Designing a minibinder against an RNA 2',3'-cyclic phosphodiesterase

The starting design is an 80-residue minibinder set against the RNA 2',3'-cyclic phosphodiesterase of Stutzerimonas nosocomialis. All structures and binding effects here are computed, not measured.

Target sequence: MSDPTLRLFFALPCPDPLRSVLSAWRDGLGLDGRPVAPANLHLTLAFLGSLPSTRLPQLRRIGAALQCHHRFELHLQRLEQWKHGLTVLMPDAPPQALLELQRDLGQRLVAQGLAQDNPDFRPHVTLFRQAAPIARHPQVSLRWPAERVVLCLSENLPGGVRYREMDSWPLPPETR

Starting binder: MKKDLYLYEEILENGSKVRAELTENGKKFRIKFEYEDKDGIRFSLTFTFDASDGDDDDVKEFLKYFEKLLKKILAVVLSN

Folding the sequences together gives this model.
Amino acid sequence: MSDPTLRLFFALPCPDPLRSVLSAWRDGLGLDGRPVAPANLHLTLAFLGSLPSTRLPQLRRIGAALQCHHRFELHLQRLEQWKHGLTVLMPDAPPQALLELQRDLGQRLVAQGLAQDNPDFRPHVTLFRQAAPIARHPQVSLRWPAERVVLCLSENLPGGVRYREMDSWPLPPETR
Amino acid sequence: MKKDLYLYEEILENGSKVRAELTENGKKFRIKFEYEDKDGIRFSLTFTFDASDGDDDDVKEFLKYFEKLLKKILAVVLSN
Repeated sequence: MSDPTLRLFFALPCPDPLRSVLSAWRDGLGLDGRPVAPANLHLTLAFLGSLPSTRLPQLRRIGAALQCHHRFELHLQRLEQWKHGLTVLMPDAPPQALLELQRDLGQRLVAQGLAQDNPDFRPHVTLFRQAAPIARHPQVSLRWPAERVVLCLSENLPGGVRYREMDSWPLPPETR
Repeated sequence: MKKDLYLYEEILENGSKVRAELTENGKKFRIKFEYEDKDGIRFSLTFTFDASDGDDDDVKEFLKYFEKLLKKILAVVLSN
């Protein structure tokens, strides 16, 4: 009998009420496509795939270890469409704190055999899947406070995928 | 010359601060939403609409869009 498997990832969640503000702005773009539910708005740090639930204690220790990284601000100002209508917000220049956090997380995951190295980390927030092309790209600037890391479970439900926060680790404020 | 067409600013009962503004410079419009929670944690969303190639109907349509967007955002923010 195998242990139940869980589809897991580490992420920066979109904070309240920003998720409602961002989704309202996004909906106003009028694109045909599948909008990401407001509760699912996030920036993925590491995708783990399907893992046995017996790995949760390891993952929780890794998440707690990330609390040595300070909080930071994301500045998302590039709206891009990738293959298959994936429509995303991206930073022009990811903050160094984000890159250090993601690299530390990736190294810890590799050391535990929980993930493979990802040298091509492209931070982004997905707004739509399978969207029609944007006829007029608005200039947008979103300043998003990244204050905690979460371990998320991806669940397939009748109404679509739902991301549920299994665990949350606040990041301390930046020291002077 | 930049001109403020709309400004909403309030400190909510929970201590959060909300600011929404619409400004114009010629036929370019800028919308900015700012939020600060009781602990000083902030986010902002700014976007622009350029009506330089549009007519008066394009501007009217944008202003209707802005009004609907603002009402939706404020309803969510104020209900918290």

The binder's fourth strand pairs with a target strand, with backbone hydrogen bonds from binder Ser44, Thr46 and Thr48 to target Arg143, Ser141 and Gln139. Between these, binder Phe43, Leu45 and Phe47 face a hydrophobic surface formed by target Pro17, Leu18, Val21, Trp25, Val140 and Leu142. The binder's helix lies along the target helix carrying Val21 and Ala24. Each trial mutates the current lead, initially this design.

Phenylalanine 43 to tyrosine, phenylalanine 47 to valine and threonine 48 to isoleucine — predicted call: no difference. Binder Tyr43 gives up target Val21 but reaches Pro15 and Pro145, while the smaller Val47 keeps Trp25 and loses Val140. Ile48 preserves the backbone bond to target Gln139 and also leans on that residue. Gains and losses may cancel.

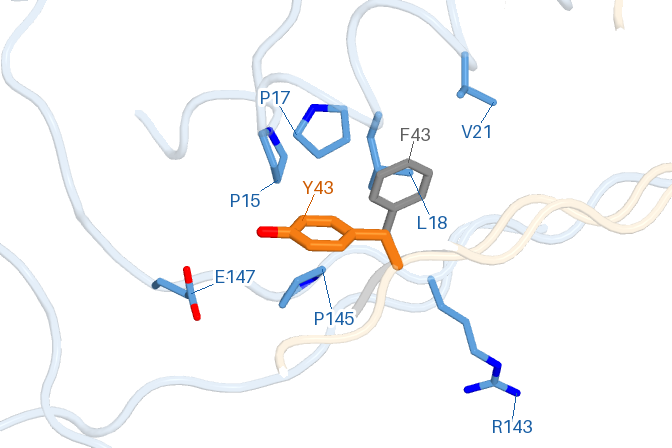
Phenylalanine 43 to tyrosine near Pro15, Pro17, Leu18 and Pro145, with the old side chain gray, the new one orange and target residues blue. The close-ups each come from a single predicted structure, whose polar contacts are dashed; only those that persist from model to model count as bonds in the text.

With serine 44 to glutamate and threonine 46 to serine, the variant is predicted to bind about the same. Both strand positions keep their backbone bonds, and binder Glu44 adds a salt bridge to target Arg143. Exposed charge pairs compete with water, which may explain the lack of benefit.

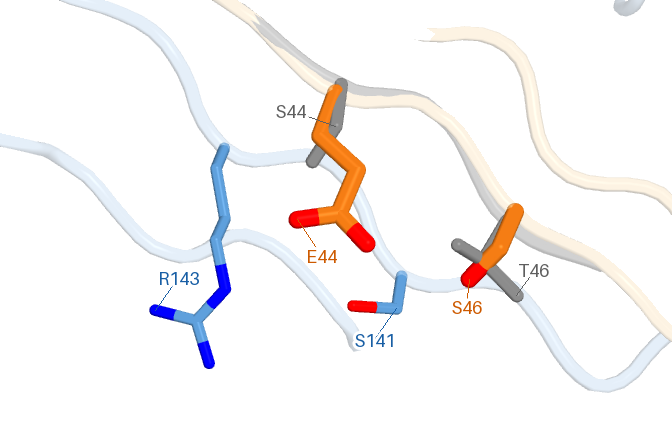
Serine 44 to glutamate and threonine 46 to serine, with target Ser141 and Arg143.

Leucine 45 to methionine and lysine 72 to leucine in the binder: likely a poorer binder than the current lead. Met45 still meets target Trp25 and Leu142 but loses Val21, while Leu72 rests on Ala24 as the lysine does. A few contacts form elsewhere, but flexible methionine may fill the central hydrophobic site less well than branched leucine.

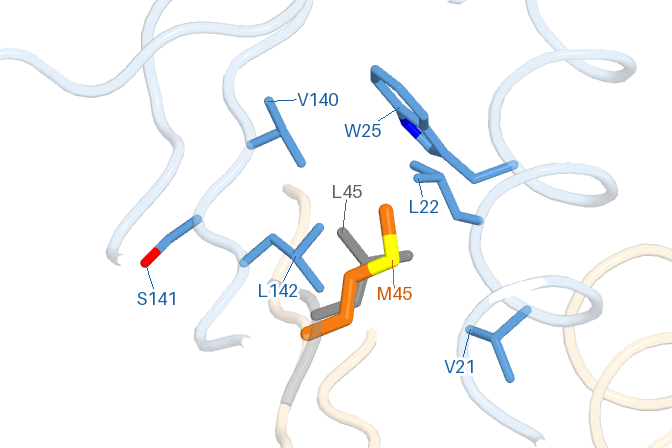
Leucine 45 to methionine among target Val21, Trp25 and Leu142.

Isoleucine 41 to threonine and threonine 46 to serine — predicted call: no difference. At the start of the pairing strand, binder Thr41 stays against target Pro145 and Glu147 and adds a hydrogen bond to the glutamate. Ser46 keeps its backbone bond. This edge of the site appears to accept either a small polar or a nonpolar side chain.

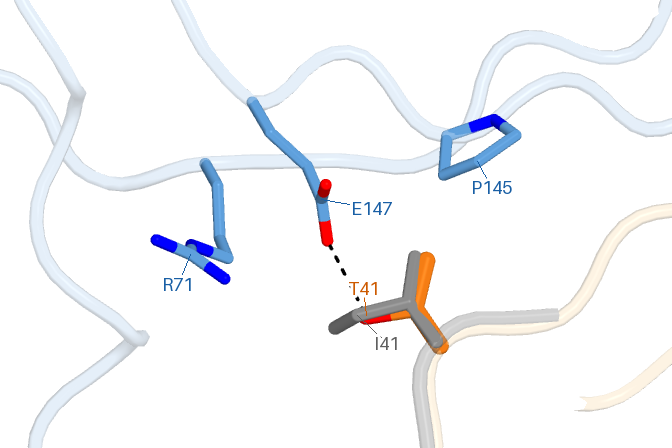
Isoleucine 41 to threonine beside target Pro145 and Glu147.

The variant with isoleucine 41 to threonine, serine 44 to tyrosine and threonine 48 to histidine is predicted to bind worse. Binder Thr41 again bonds to target Glu147, Tyr44 lies against Arg143, and the backbone pairing survives, so the contacts do not explain the decline. Since Thr41 is tolerated in the previous trial, suspicion falls on the other two mutations.

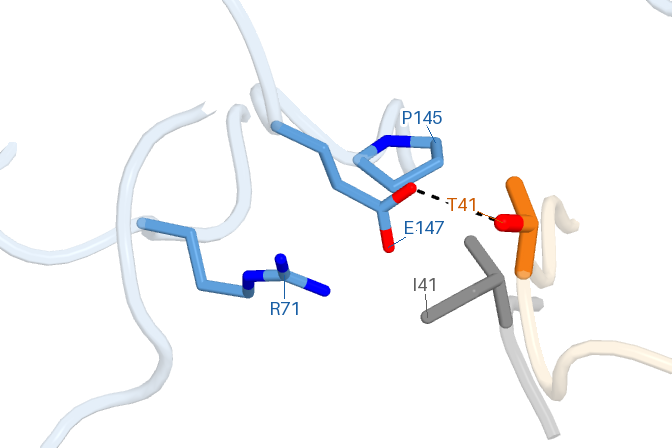
Isoleucine 41 to threonine, with target Arg71, Pro145 and Glu147.

Phenylalanine 43 to threonine, serine 44 to lysine and aspartate 50 to arginine: likely a far poorer binder than the current lead. The model cannot place this variant reliably. Threonine removes the ring covering target Pro17, Leu18 and Val21, and the new positive charges fall near target Arg143 and Arg136. Any of these could contribute.

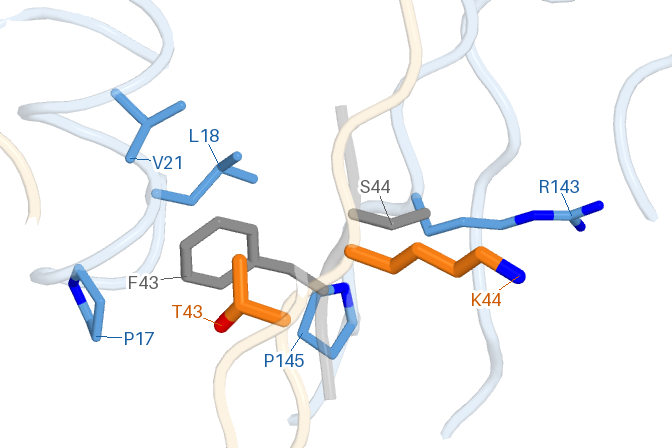
Phenylalanine 43 to threonine and serine 44 to lysine, with target Pro17, Leu18, Val21 and Arg143.

Tyrosine 35 to histidine, arginine 42 to methionine and aspartate 50 to asparagine — predicted call: far worse. No dependable binding arrangement emerges. In the lead, Tyr35 on the binder's third strand covers target Pro17, whereas Arg42 and Asp50 only graze the target. Poorer cover for the proline is a plausible cause, though unproven.

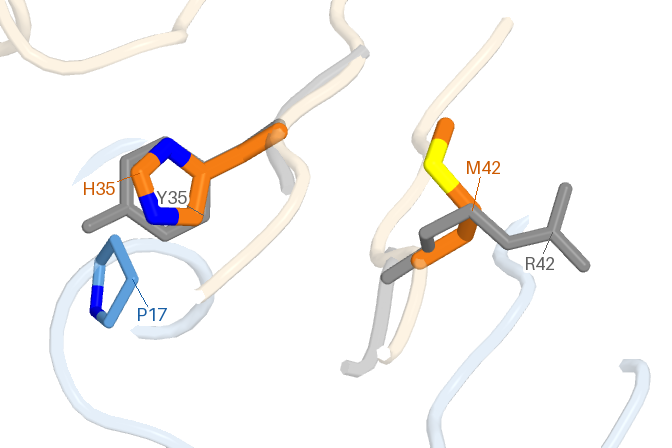
Tyrosine 35 to histidine and arginine 42 to methionine, with target Pro17.

With isoleucine 41 to glutamate, phenylalanine 43 to valine and valine 76 to tyrosine, predicted binding is far worse. The binder's position is again uncertain. Glu41 would bring a like charge toward target Glu147, Val43 would cover less hydrophobic surface, and Tyr76 might crowd the target helix at Ser20.

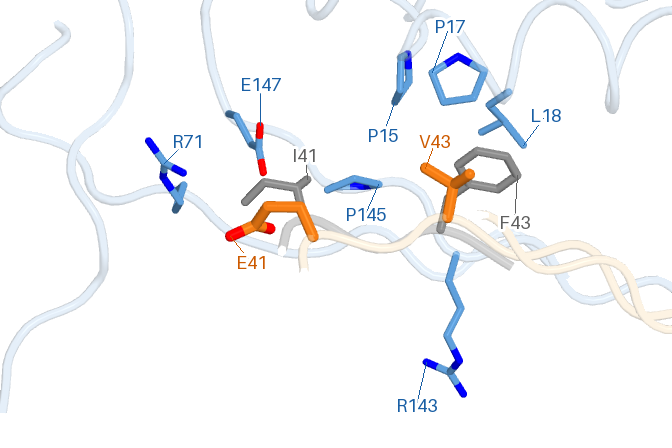
Phenylalanine 43 to valine and isoleucine 41 to glutamate, with target Pro17, Leu18, Pro145 and Glu147.

Alanine 20 to glycine, phenylalanine 47 to valine and aspartate 50 to lysine in the binder: likely a better binder than the current lead. Val47 meets target Pro138 in place of the phenylalanine's Trp25 and Val140, while neither Gly20, on the second strand, nor Lys50 holds a steady target contact. Elsewhere, binder Asp58 forms a salt bridge with target Arg136, Phe62 reaches Pro138 and Leu69 reaches Trp25. The smaller residue at 47 may let the binder's helix settle closer, but it brings no gain in the first trial, so the credit belongs to the combination. All three mutations are carried forward.

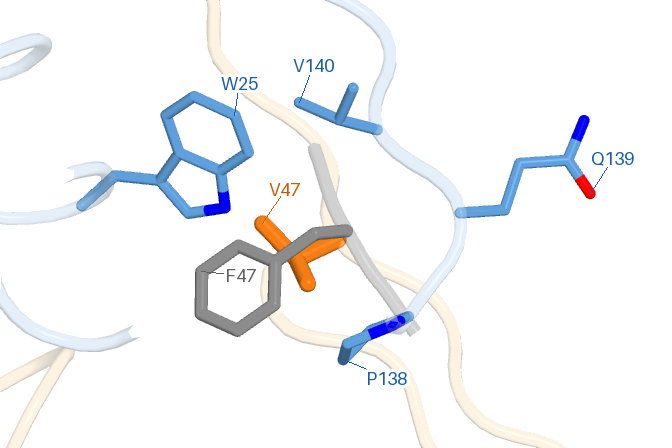
Phenylalanine 47 to valine near target Trp25, Pro138 and Val140.

Phenylalanine 43 to glutamate, serine 44 to alanine and isoleucine 73 to aspartate — predicted call: far worse. Binder Glu43 abandons the patch around target Pro17 for a salt bridge with Arg143, and Asp73, in the helix, loses Val21. Ala44 keeps the backbone bond, but Ile41 comes away from target Pro145 and Glu147. New charge pairs seem a poor exchange for hydrophobic cover.

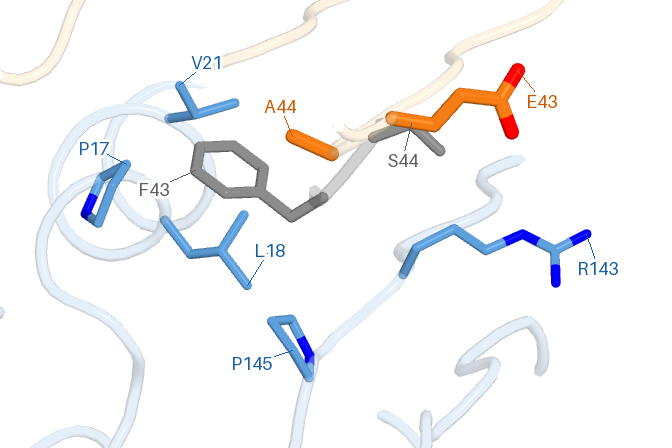
Phenylalanine 43 to glutamate and serine 44 to alanine, with target Pro17, Leu18, Val21 and Arg143.

The variant carrying leucine 45 to phenylalanine and isoleucine 73 to tyrosine is expected to bind far worse. It has no trustworthy modelled position on the target. Both original side chains touch target Val21, and two aromatic rings may be too bulky for that space.

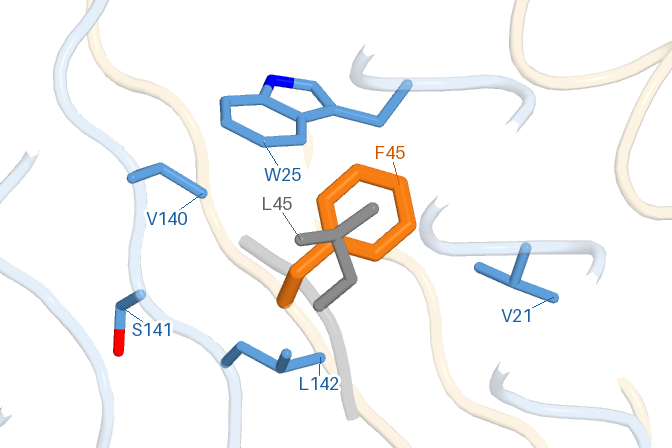
Leucine 45 to phenylalanine, overlaid on the earlier design's pose, with target Val21, Trp25 and Leu142.

Phenylalanine 43 to tyrosine and tyrosine 65 to leucine: likely on par with the current lead. Binder Tyr43 trades target Val21 for Pro15, and Leu65, in the helix, loses the tyrosine's contact with Gly28. Binder Leu69 picks up Val21, but Leu45 leaves Trp25 and the salt bridge to Arg136 disappears. The rearrangement looks like an even trade.

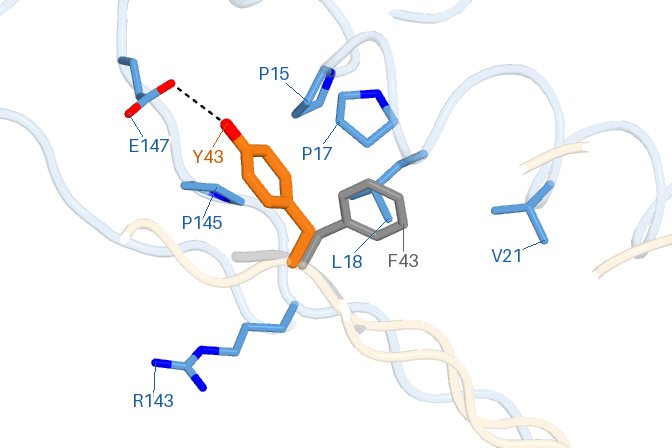
Phenylalanine 43 to tyrosine among target Pro15, Pro17, Leu18, Val21 and Pro145.

Phenylalanine 43 to isoleucine, leucine 45 to histidine and valine 47 to tyrosine — predicted call: far worse. The binder shifts along the target. Ile43 moves into the site Leu45 normally fills, His45 hydrogen-bonds to target Trp25, and Tyr47 reaches the loop from Arg136 to Pro138. Binder Tyr35 leaves target Pro17 and Ile41 leaves Pro145, suggesting that the new contacts cannot replace the original fit.

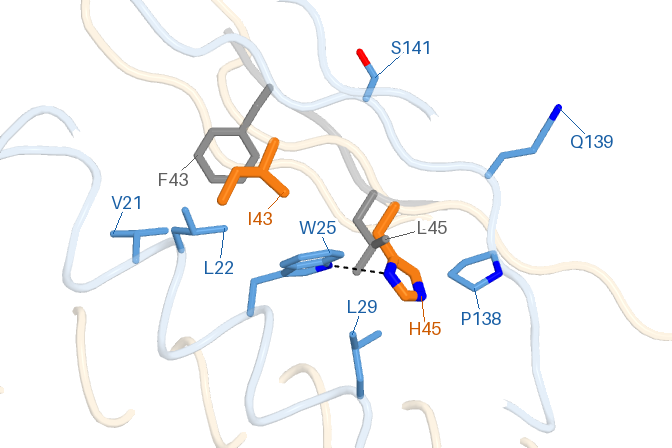
Phenylalanine 43 to isoleucine and leucine 45 to histidine, with the old binder overlaid on the new pose, near target Val21, Trp25 and Pro138.

With phenylalanine 43 to tyrosine and phenylalanine 49 to glutamine, the variant is predicted to bind better. Binder Tyr43 again spans target Pro15, Pro17, Leu18 and Pro145. At the strand's far end, Gln49 lies against target Pro138, whereas the phenylalanine lies against Arg136. That arginine loses its salt bridge but gains backbone hydrogen bonds with binder Lys50 and Ala51. Tyr43 appears in two neutral trials, which hints at a role for Gln49 without isolating it. Both mutations join the lead.

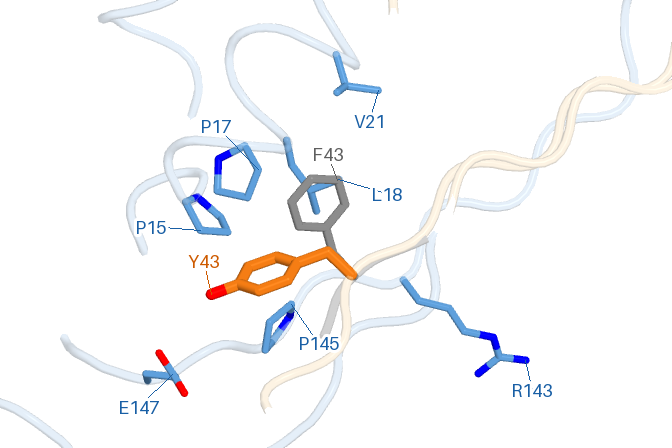
Phenylalanine 43 to tyrosine, with target Pro15, Pro17, Leu18 and Pro145.

Threonine 48 to histidine, valine 76 to phenylalanine and valine 77 to asparagine: likely a poorer binder than the current lead. His48 keeps the strand pairing. Near the end of the binder's helix, Phe76 meets target Asp16 instead of Ser20, and Asn77 loses the valine's light contact with Pro17 and Val21. Binder Leu69 also leaves target Trp25, and Asp37 comes close to the like-charged Glu147, so the binder may be seated less well overall.

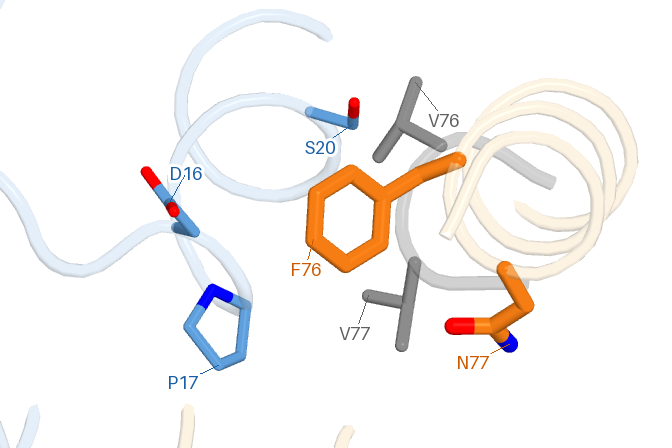
Valine 76 to phenylalanine and valine 77 to asparagine, with the old binder overlaid on the new pose, near target Asp16, Pro17 and Ser20.

Serine 44 to aspartate, leucine 45 to arginine and valine 77 to isoleucine — predicted call: far worse. The model finds no convincing complex. Arg45 is the likeliest cause, since it would bury a charge among target Val21, Trp25 and Leu142, though aspartate is also a poor strand former.

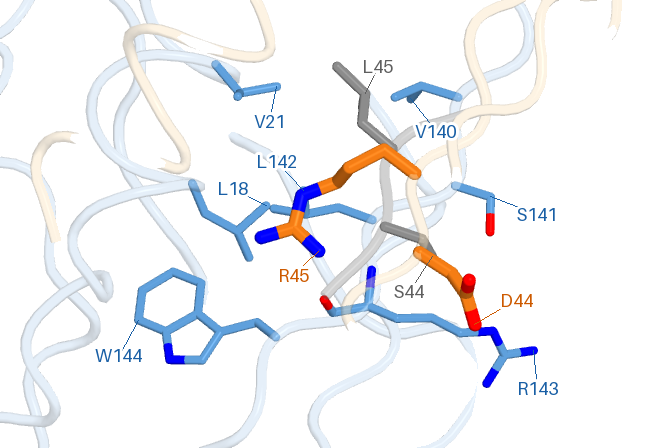
Leucine 45 to arginine and serine 44 to aspartate, overlaid on the earlier design's pose, with target Val21, Leu142 and Arg143.

The variant with lysine 50 to asparagine, alanine 51 to aspartate and phenylalanine 62 to tyrosine is expected to bind worse. Binder positions 50 and 51, where the strand turns into a loop, lose their backbone bonds to target Arg136, and Gln49 leaves Pro138. Tyr62, in the binder's helix, gains a hydrogen bond to Arg136, apparently too little to compensate.

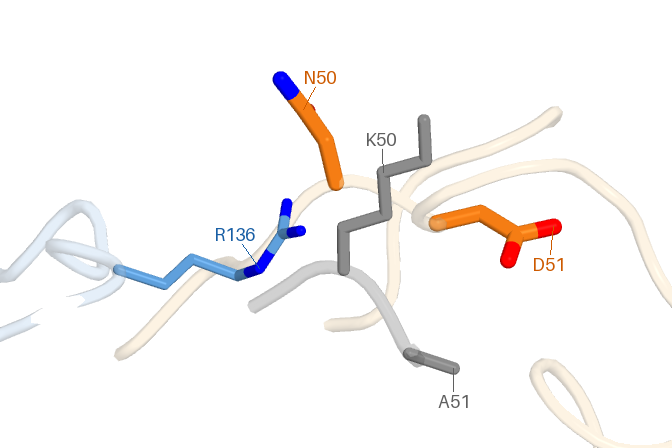
Lysine 50 to asparagine and alanine 51 to aspartate beside target Arg136.

Phenylalanine 33 to isoleucine, alanine 51 to glycine and tyrosine 65 to leucine: likely a better binder than the current lead. Ile33, on the binder's third strand, retains target Val21. Gly51 loses the bond to Arg136, so that bond seems dispensable, and Leu65 gives up the tyrosine's hydrogen bond to Gly28 and only brushes Trp25. The gains lie elsewhere: binder Val47 reaches target Val140, Gln49 hydrogen-bonds to Trp25, and Leu69 meets Val21 as Ile73 leaves it. Smaller side chains may let the central surfaces fit more closely, though no single mutation can be credited. All three are kept.

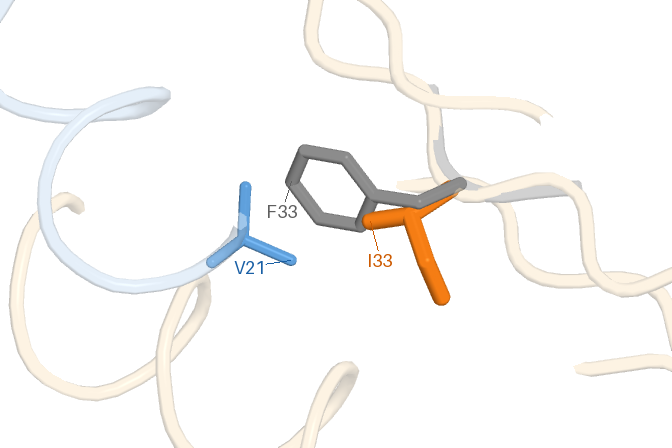
Phenylalanine 33 to isoleucine beside target Val21.

This variant is the best design overall, with a confidently modelled interface and far better predicted binding than the start. It carries Gly20, Ile33, Tyr43, Val47, Gln49, Lys50, Gly51 and Leu65.

Final binder: MKKDLYLYEEILENGSKVRGELTENGKKFRIKIEYEDKDGIRYSLTVTQKGSDGDDDDVKEFLKLFEKLLKKILAVVLSN

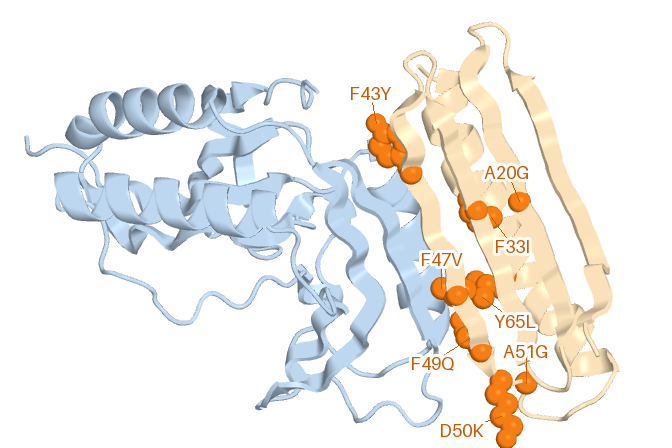
The final complex, with the target pale blue, the binder pale orange and side chains that differ from the start as orange spheres.

For this target, the predictions favor a binder strand paired through positions 44, 46 and 48, with well-fitted hydrophobic side chains between them. Position 43 suits phenylalanine or tyrosine over target Pro17 and Leu18, and position 45 suits leucine against Val21, Leu22, Trp25 and Leu142. Every variant departing from those choices fares worse, although each carries other mutations too. The best design adds a compact Val47 against target Trp25 and Val140, and a polar Gln49 that bonds to Trp25. Around that strand, binder Ile33 and Leu69 cover target Val21, while Tyr35, Ile73, Val76 and Val77 surround Pro17.

Extra polar contacts from binder positions 41 and 44 bring no predicted gain. The predictions discourage small or charged residues at 43, charges or rings at 45 and 73, and, more tentatively, histidine at 48 and aromatic bulk at 76.